The target is a MoaD family protein from Archaea.

Target sequence: MGVHVMVKVKVKFFASLRDKYKVREVEVDCDGGLESLMHSLDSKVKGVRRDLFDDEKRTVKDNVLFLLNGVNVKTMKEPIRFKDGDIVSIFPPIAGG

Starting minibinder sequence: MSLEELLNFNFLTREEIQRILRAAFEAYKKDDPEEAEEVLEEFLGISPDGFKFFMEYVGSDEEKVRKFIDSVAERIYNYREKKRKRLQ

In silico complex, binder last:
Amino acid sequence: MGVHVMVKVKVKFFASLRDKYKVREVEVDCDGGLESLMHSLDSKVKGVRRDLFDDEKRTVKDNVLFLLNGVNVKTMKEPIRFKDGDIVSIFPPIAGG
Amino acid sequence: MSLEELLNFNFLTREEIQRILRAAFEAYKKDDPEEAEEVLEEFLGISPDGFKFFMEYVGSDEEKVRKFIDSVAERIYNYREKKRKRLQ
């Protein structure tokens, strides 16, 4: 009743992101929106929003592989809406030449 | 949902498959077989045993590693594409 309902999302990092952030995965609470997820994630993993989110487009950076339950979010036709128990898997940008 | 259906449900480009395979290579290189196995099985649906064997063969030769990854990614892409078309 008096508690805001949040969804719990598990976020897994792979490849160089594990080395950079020193963590394999974290659980975060968010309101179901992508910006809410990035905010919560950034509070637990400093710098993740700057690294992975495009503030101008308000979406994941083009060169980041962001899988929601195994599905690349860039192929989804609807805005992302996280549900309790969702699993996000993130692979880093392609290294610049 | 079966493993085959999951593989056909998730469209991945050749480049995305290469990125995932590279992550498995890097995980084996840093002696993190659990990450490598998770990446190969969960996202690509392939057995890690064959991949690990080739990793041991190529060692640290980046040219051999790149050729291996490119070859495997192409095979996975074509397999998933054929499965997707047959289900359509």

All structures and binding outcomes here are computed predictions, with no laboratory measurement behind them.

The first variant combines the binder substitutions p.Glu16Val, p.Arg19Lys, p.Val39Lys and p.Phe43Trp, and is predicted to impair binding severely relative to the starting design. Originally, Glu16 hydrogen-bonds to target Asn72 and Arg19 to the target backbone, while Val39 and Phe43 rest against target Phe14 and Phe91. The variant cannot be placed reliably on the target. Burying a lysine among aromatic rings may be costly, but no one substitution can be blamed.

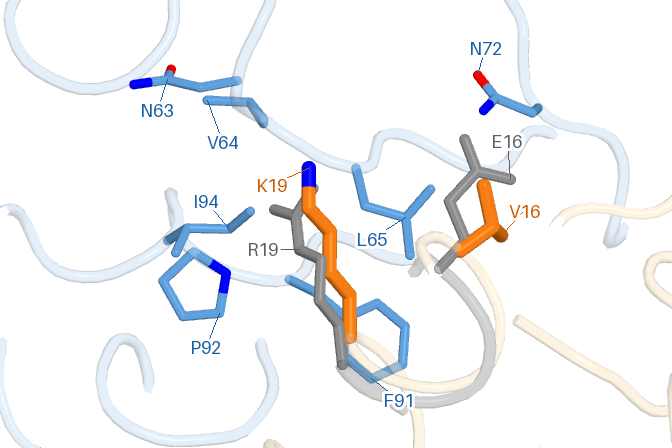
Binder p.Arg19Lys and p.Glu16Val are overlaid on the earlier pose near target Asn63, Leu65 and Asn72, with old side chains gray, new ones orange and target residues blue. Dashes in these pictures mark polar contacts in a single prediction; the text follows the consensus of the predictions, so the two can differ.

On its own, p.Phe43Trp is predicted to be highly damaging. Phe43, on binder helix 3, fits against target Phe14, Leu67, Ser89 and Phe91, and with tryptophan no dependable binding arrangement emerges. Both residues are aromatic, so the larger ring system probably exceeds the available space.

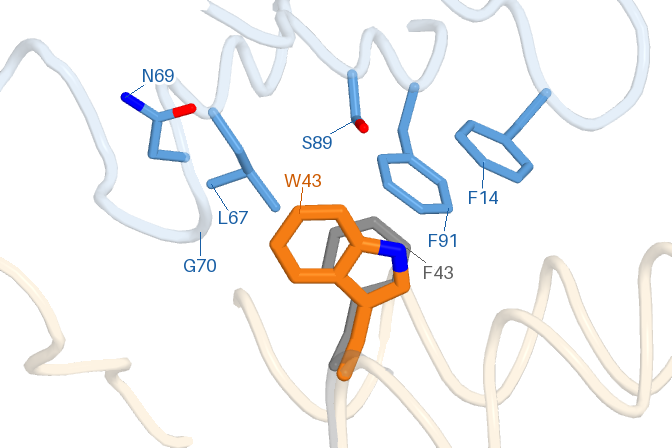
Binder p.Phe43Trp is shown with target Phe14, Leu67, Ser89 and Phe91.

In helix 1, p.Asn10Ile is predicted to be tolerated, with binding about unchanged. Asn10 hydrogen-bonds to the backbone of target Gly70 and touches target Val71, whereas isoleucine makes no lasting contact. Those interactions therefore seem to contribute little. The starting design remains the running best.

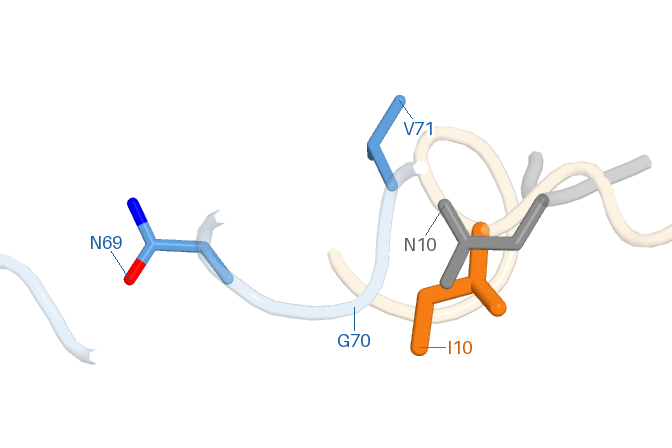
Binder p.Asn10Ile is shown beside target Gly70 and Val71.

The helix 2 substitution p.Arg19Gln is predicted to improve binding. Like arginine, glutamine hydrogen-bonds to the backbone of target Asn63 and Pro92 and lies against target Leu65 and Ile94. The contacts alone do not explain the gain, though a shorter, neutral hydrogen-bond donor may be easier to hold beside these nonpolar residues. This variant becomes the running best, on which the next is built.

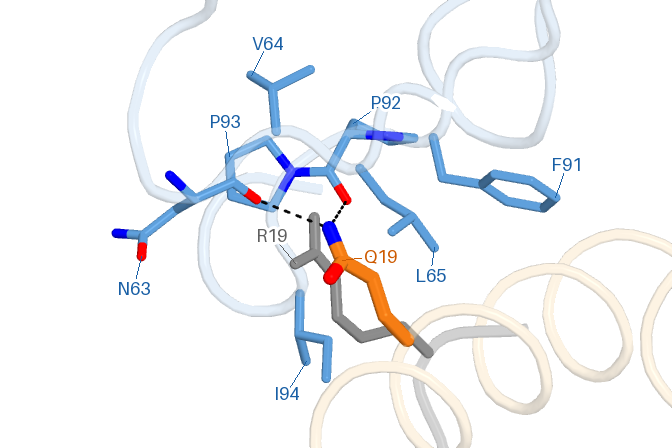
Binder p.Arg19Gln is shown among target Asn63, Leu65, Pro92 and Ile94.

With p.Glu16His, the change is predicted to impair binding. Both side chains at this helix 2 position touch target Leu65 and Asn72 and hydrogen-bond to the latter. Losing the negative charge or accommodating a rigid ring could matter, but the contacts offer no clear cause. Glu16 stays.

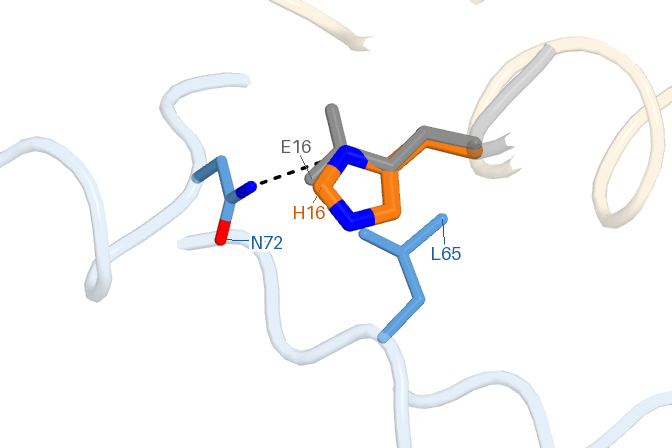
Binder p.Glu16His is shown with target Leu65 and Asn72.

Together, p.Glu16Arg, p.Ile20Lys, p.Glu38Arg and p.Glu42Leu are predicted to be severely damaging. In the running best, Ile20 sits against target Leu65 and Phe91, Glu38 forms salt bridges with target Lys12 and Arg18, and Glu42 also pairs with that lysine. The variant has no trustworthy bound model. Plausibly it suffers both from positive charges facing each other and from a charge in the hydrophobic center, although these effects are not separated.

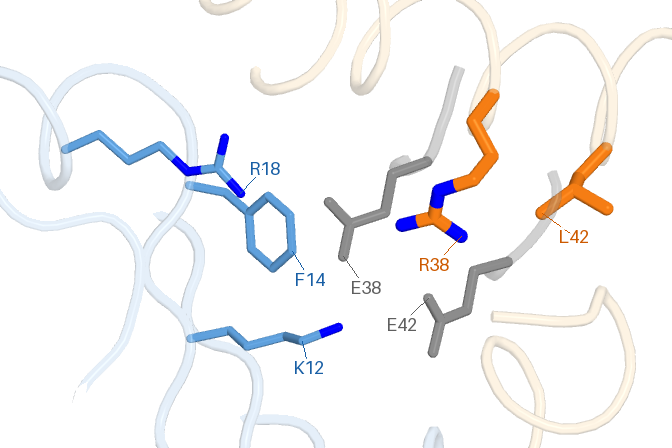
Binder p.Glu38Arg and p.Glu42Leu are overlaid on the earlier pose near target Lys12, Phe14 and Arg18.

A variant carrying p.Gln19Glu, p.Arg22Leu, p.Ala23Glu and p.Val39Ile is predicted to impair binding. Glu19 still touches target Ile94 but loses the backbone hydrogen bonds, as expected of a carboxylate with no hydrogen to donate. Leu22 gives up arginine's contact with target Ile94, Glu23 reaches target Ala15 as well as Phe91, and Ile39 keeps target Phe14 but loses Phe91.

The binder also shifts. Its Asn10 and Glu42 gain hydrogen bonds to the target Asn72 backbone and Ser89, respectively, and its Leu12 meets target Leu65. Meanwhile, Glu16 loses its hydrogen bond to target Asn72 and Glu38 its salt bridge to target Lys12. The new contacts apparently do not repay the losses.

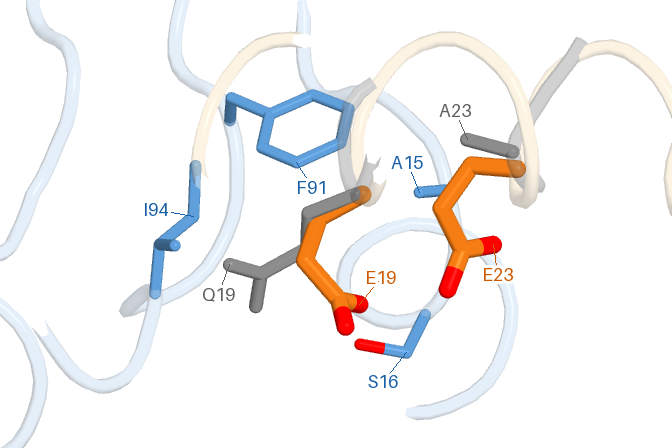
Binder p.Gln19Glu and p.Ala23Glu are shown near target Ala15, Phe91 and Ile94, with the old binder overlaid on the new pose.

The single substitution p.Ala23Met is predicted to impair binding greatly. Alanine's methyl group on helix 2 meets the ring of target Phe91, and methionine leaves the binder's placement uncertain. A small residue is probably what lets the helix approach so closely.

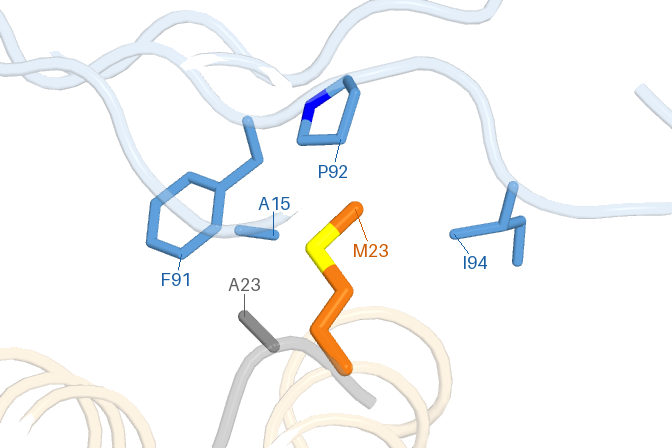
Binder p.Ala23Met is shown with target Ala15, Phe91 and Ile94.

Combining p.Asp31Gly, p.Glu35Ala, p.Val39Ala and p.Phe43Lys is predicted to be very damaging. Asp31, in a binder loop, has no persistent target partner, but Glu35, Val39 and Phe43 all lean on target Phe14 from successive turns of helix 3. No reliable complex is obtained, perhaps because the alanines strip away packing while lysine brings charge to a nonpolar surface.

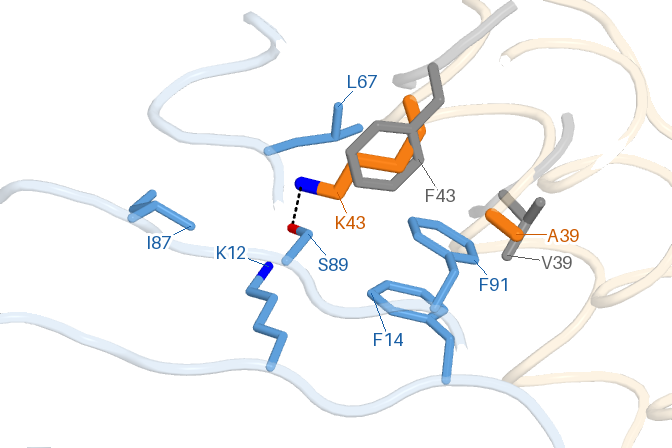
Binder p.Phe43Lys and p.Val39Ala are shown with target Phe14, Leu67 and Phe91.

In the loop before helix 3, p.Asp32Trp is predicted to impair binding. Aspartate's salt bridge with target Arg24 gives way to tryptophan lying against target Arg18 and Asp19. On this charged patch, a complementary charge appears to be worth more than a broad aromatic surface.

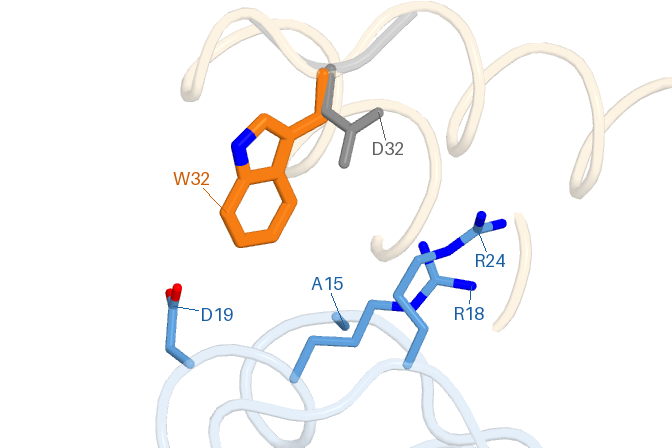
Binder p.Asp32Trp is shown near target Arg18, Asp19 and Arg24.

The substitution p.Val39Phe is predicted to be strongly damaging. Valine nestles against target Phe14 and Phe91, whereas the phenylalanine variant finds no well-defined position. Another ring might look suitable for aromatic neighbors, but there is probably room only for a compact side chain.

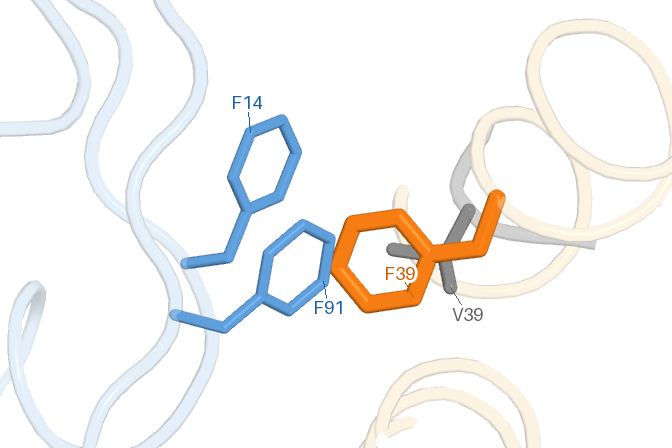
Binder p.Val39Phe is shown with target Phe14 and Phe91.

One helical turn earlier, p.Glu35Trp is predicted to impair binding sharply. Glu35 lies along target Phe14 and Arg18, forms a salt bridge with that arginine and hydrogen-bonds to the backbone of target Ala15. The variant's contacts cannot be assigned with confidence. Tryptophan lacks the carboxylate that serves both polar interactions, and its bulk may add a clash.

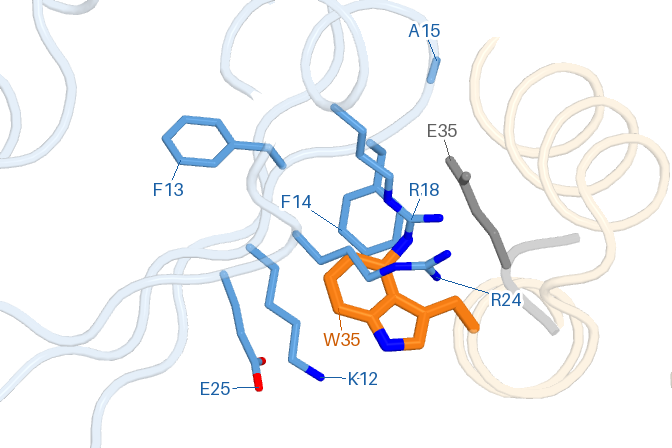
Binder p.Glu35Trp is shown among target Phe14, Ala15 and Arg18.

The set p.Gln19Arg, p.Ile20Arg, p.Arg22Gln and p.Glu35Ala is predicted to be highly damaging. It alters two binder residues touching target Ile94, puts a charge where Ile20 meets target Leu65 and Phe91, and removes the Glu35 carboxylate. No convincing bound arrangement remains. Since the starting design accommodates Arg19, that reversion alone is unlikely to explain so large a loss.

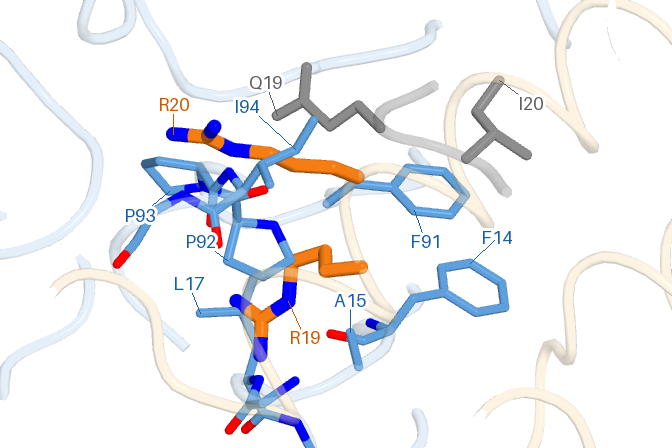
Binder p.Gln19Arg and p.Ile20Arg are overlaid on the earlier pose, with target Phe91, Pro92 and Ile94.

Introducing p.Glu16Asp is predicted to be advantageous. Aspartate keeps glutamate's contacts with target Leu65 and Asn72, including the hydrogen bond to Asn72, so no new interaction accounts for the gain. With one methylene fewer, it may sacrifice less flexibility on binding. The running best now carries Asp16 alongside Gln19.

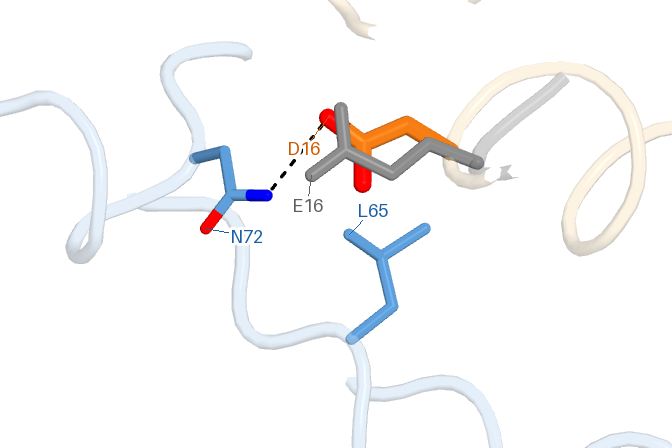
Binder p.Glu16Asp is shown beside target Leu65 and Asn72.

In the loop after helix 1, p.Phe11Asn is predicted to leave binding essentially unchanged. Both residues touch target Thr75, which suggests that this contact has no need of an aromatic ring. The variant is not adopted.

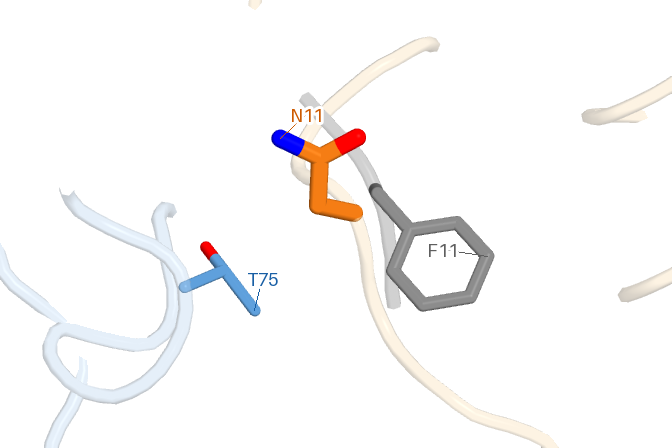
Binder p.Phe11Asn is shown next to target Thr75.

Made together, p.Asp16Gln, p.Glu35Ala, p.Glu42Arg and p.Phe43Lys are predicted to impair binding severely. They remove the acids that pair with target Arg18 and Lys12, change the partner of target Asn72 and replace the ring lying against target Phe14 and Phe91. The binder's position becomes unreliable. Repulsion between its new positive charges and target Lys12 is one possible contributor.

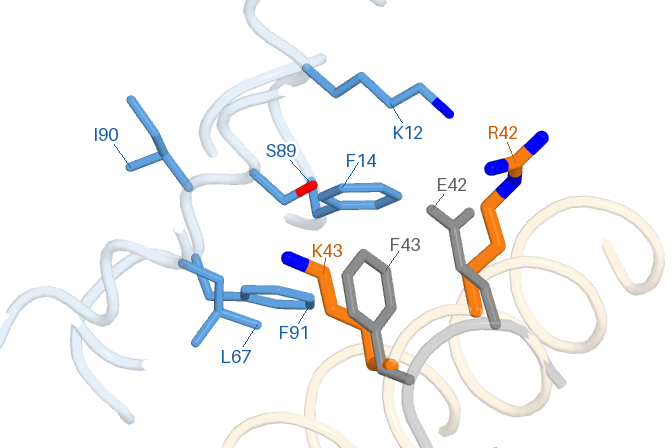
Binder p.Phe43Lys and p.Glu42Arg are overlaid on the earlier pose near target Lys12, Phe14 and Phe91.

The charge reversal p.Glu35Arg is predicted to be very damaging. Glutamate pairs with target Arg18 and accepts a hydrogen bond from the target Ala15 backbone; arginine's side chain suits neither role, and no credible complex results. Taken with the tryptophan variant, this suggests a need for a modestly sized acid here.

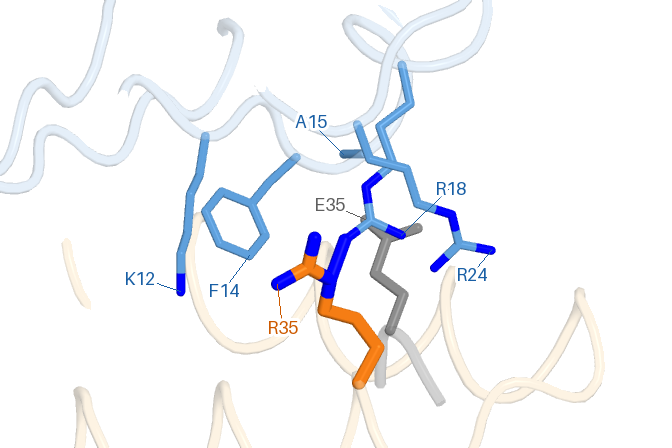
Binder p.Glu35Arg is shown with target Phe14, Ala15 and Arg18.

A variant with p.Phe11Asn, p.Gln18Lys, p.Phe43Gln and p.Asp49Glu is predicted to be tolerated, without clear gain or loss. Binder position 11 still touches target Thr75, position 18 still only grazes target Ile94, and position 49 in helix 4 has no stable contact either way. Gln43 loses packing against target Phe14 and Leu67, but keeps Phe91 and gains a hydrogen bond to Ser89, which may compensate. Binder Glu38 also comes near the like-charged target Glu25. The running best is unchanged.

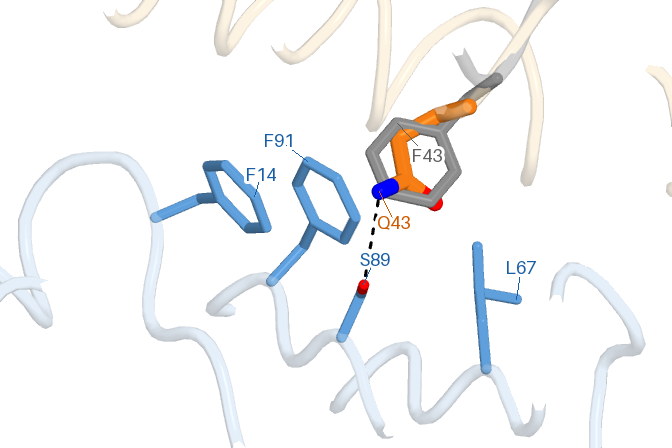
Binder p.Phe43Gln is shown with target Phe14, Leu67, Ser89 and Phe91.

The combination of p.Phe11Asn, p.Gln18Lys, p.Arg22Trp and p.Ala36Ile is predicted to improve binding. Trp22 takes over arginine's contact with target Ile94, and binder Glu26 gains one with target Ala15. Position 11 loses steady contact with target Thr75, position 18 again just brushes target Ile94, and neither Ala36 nor Ile36 engages the target consistently. Tryptophan may cover the nonpolar Ile94 better, or Ile36 may firm up the binder's own fold, but neither is tested alone. All four substitutions are kept.

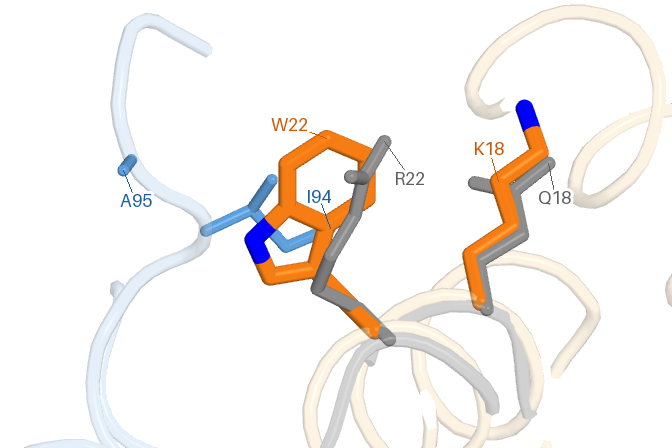
Binder p.Arg22Trp and p.Gln18Lys are shown near target Ile94 and Ala95.

This variant is the overall best, carrying p.Phe11Asn, p.Glu16Asp, p.Gln18Lys, p.Arg19Gln, p.Arg22Trp and p.Ala36Ile. Together they are predicted to improve binding greatly over the start, and the interface is modelled with confidence.

Final sequence: MSLEELLNFNNLTREDIKQILWAAFEAYKKDDPEEIEEVLEEFLGISPDGFKFFMEYVGSDEEKVRKFIDSVAERIYNYREKKRKRLQ

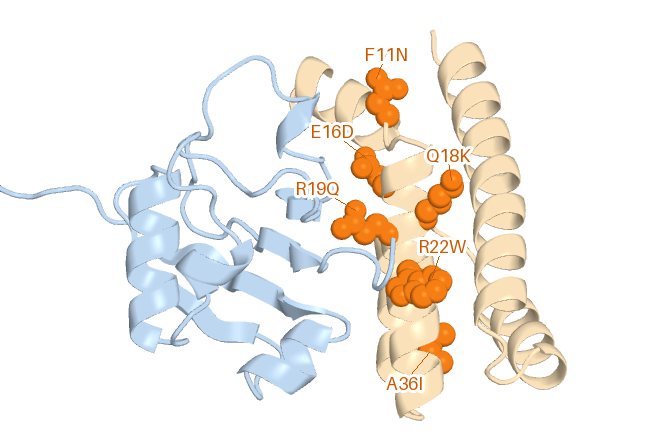
The whole final complex is shown with the target pale blue, the binder pale orange and side chains that differ from the start as orange spheres.

The predictions favor a binder that covers the target's strand residues Phe14, Leu65 and Phe91 with closely fitting nonpolar side chains: Ile20, a small Ala23, a compact Val39 and Phe43. Glutamine can stand in at 43, at least in one combination. Along the neighboring target loops, they favor a short acid at binder position 16 for Asn72, and a neutral hydrogen-bond donor at 19 for the Asn63 and Pro92 backbone. Binder Trp22 against target Ile94 is supported only as part of a group.

Around this center, the predictions favor complementary charges: binder Glu35 and Glu38 for target Arg18, Glu38 and Glu42 for target Lys12, Asp32 for target Arg24, and Lys30 for target Asp19. Binder positions 10 and 11 appear permissive. The clearest things to avoid are extra bulk at 23, 39 or 43 and loss of the acid at 35. The combined variants also argue, less directly, against positive charge in the hydrophobic center or opposite target Lys12 and Arg18.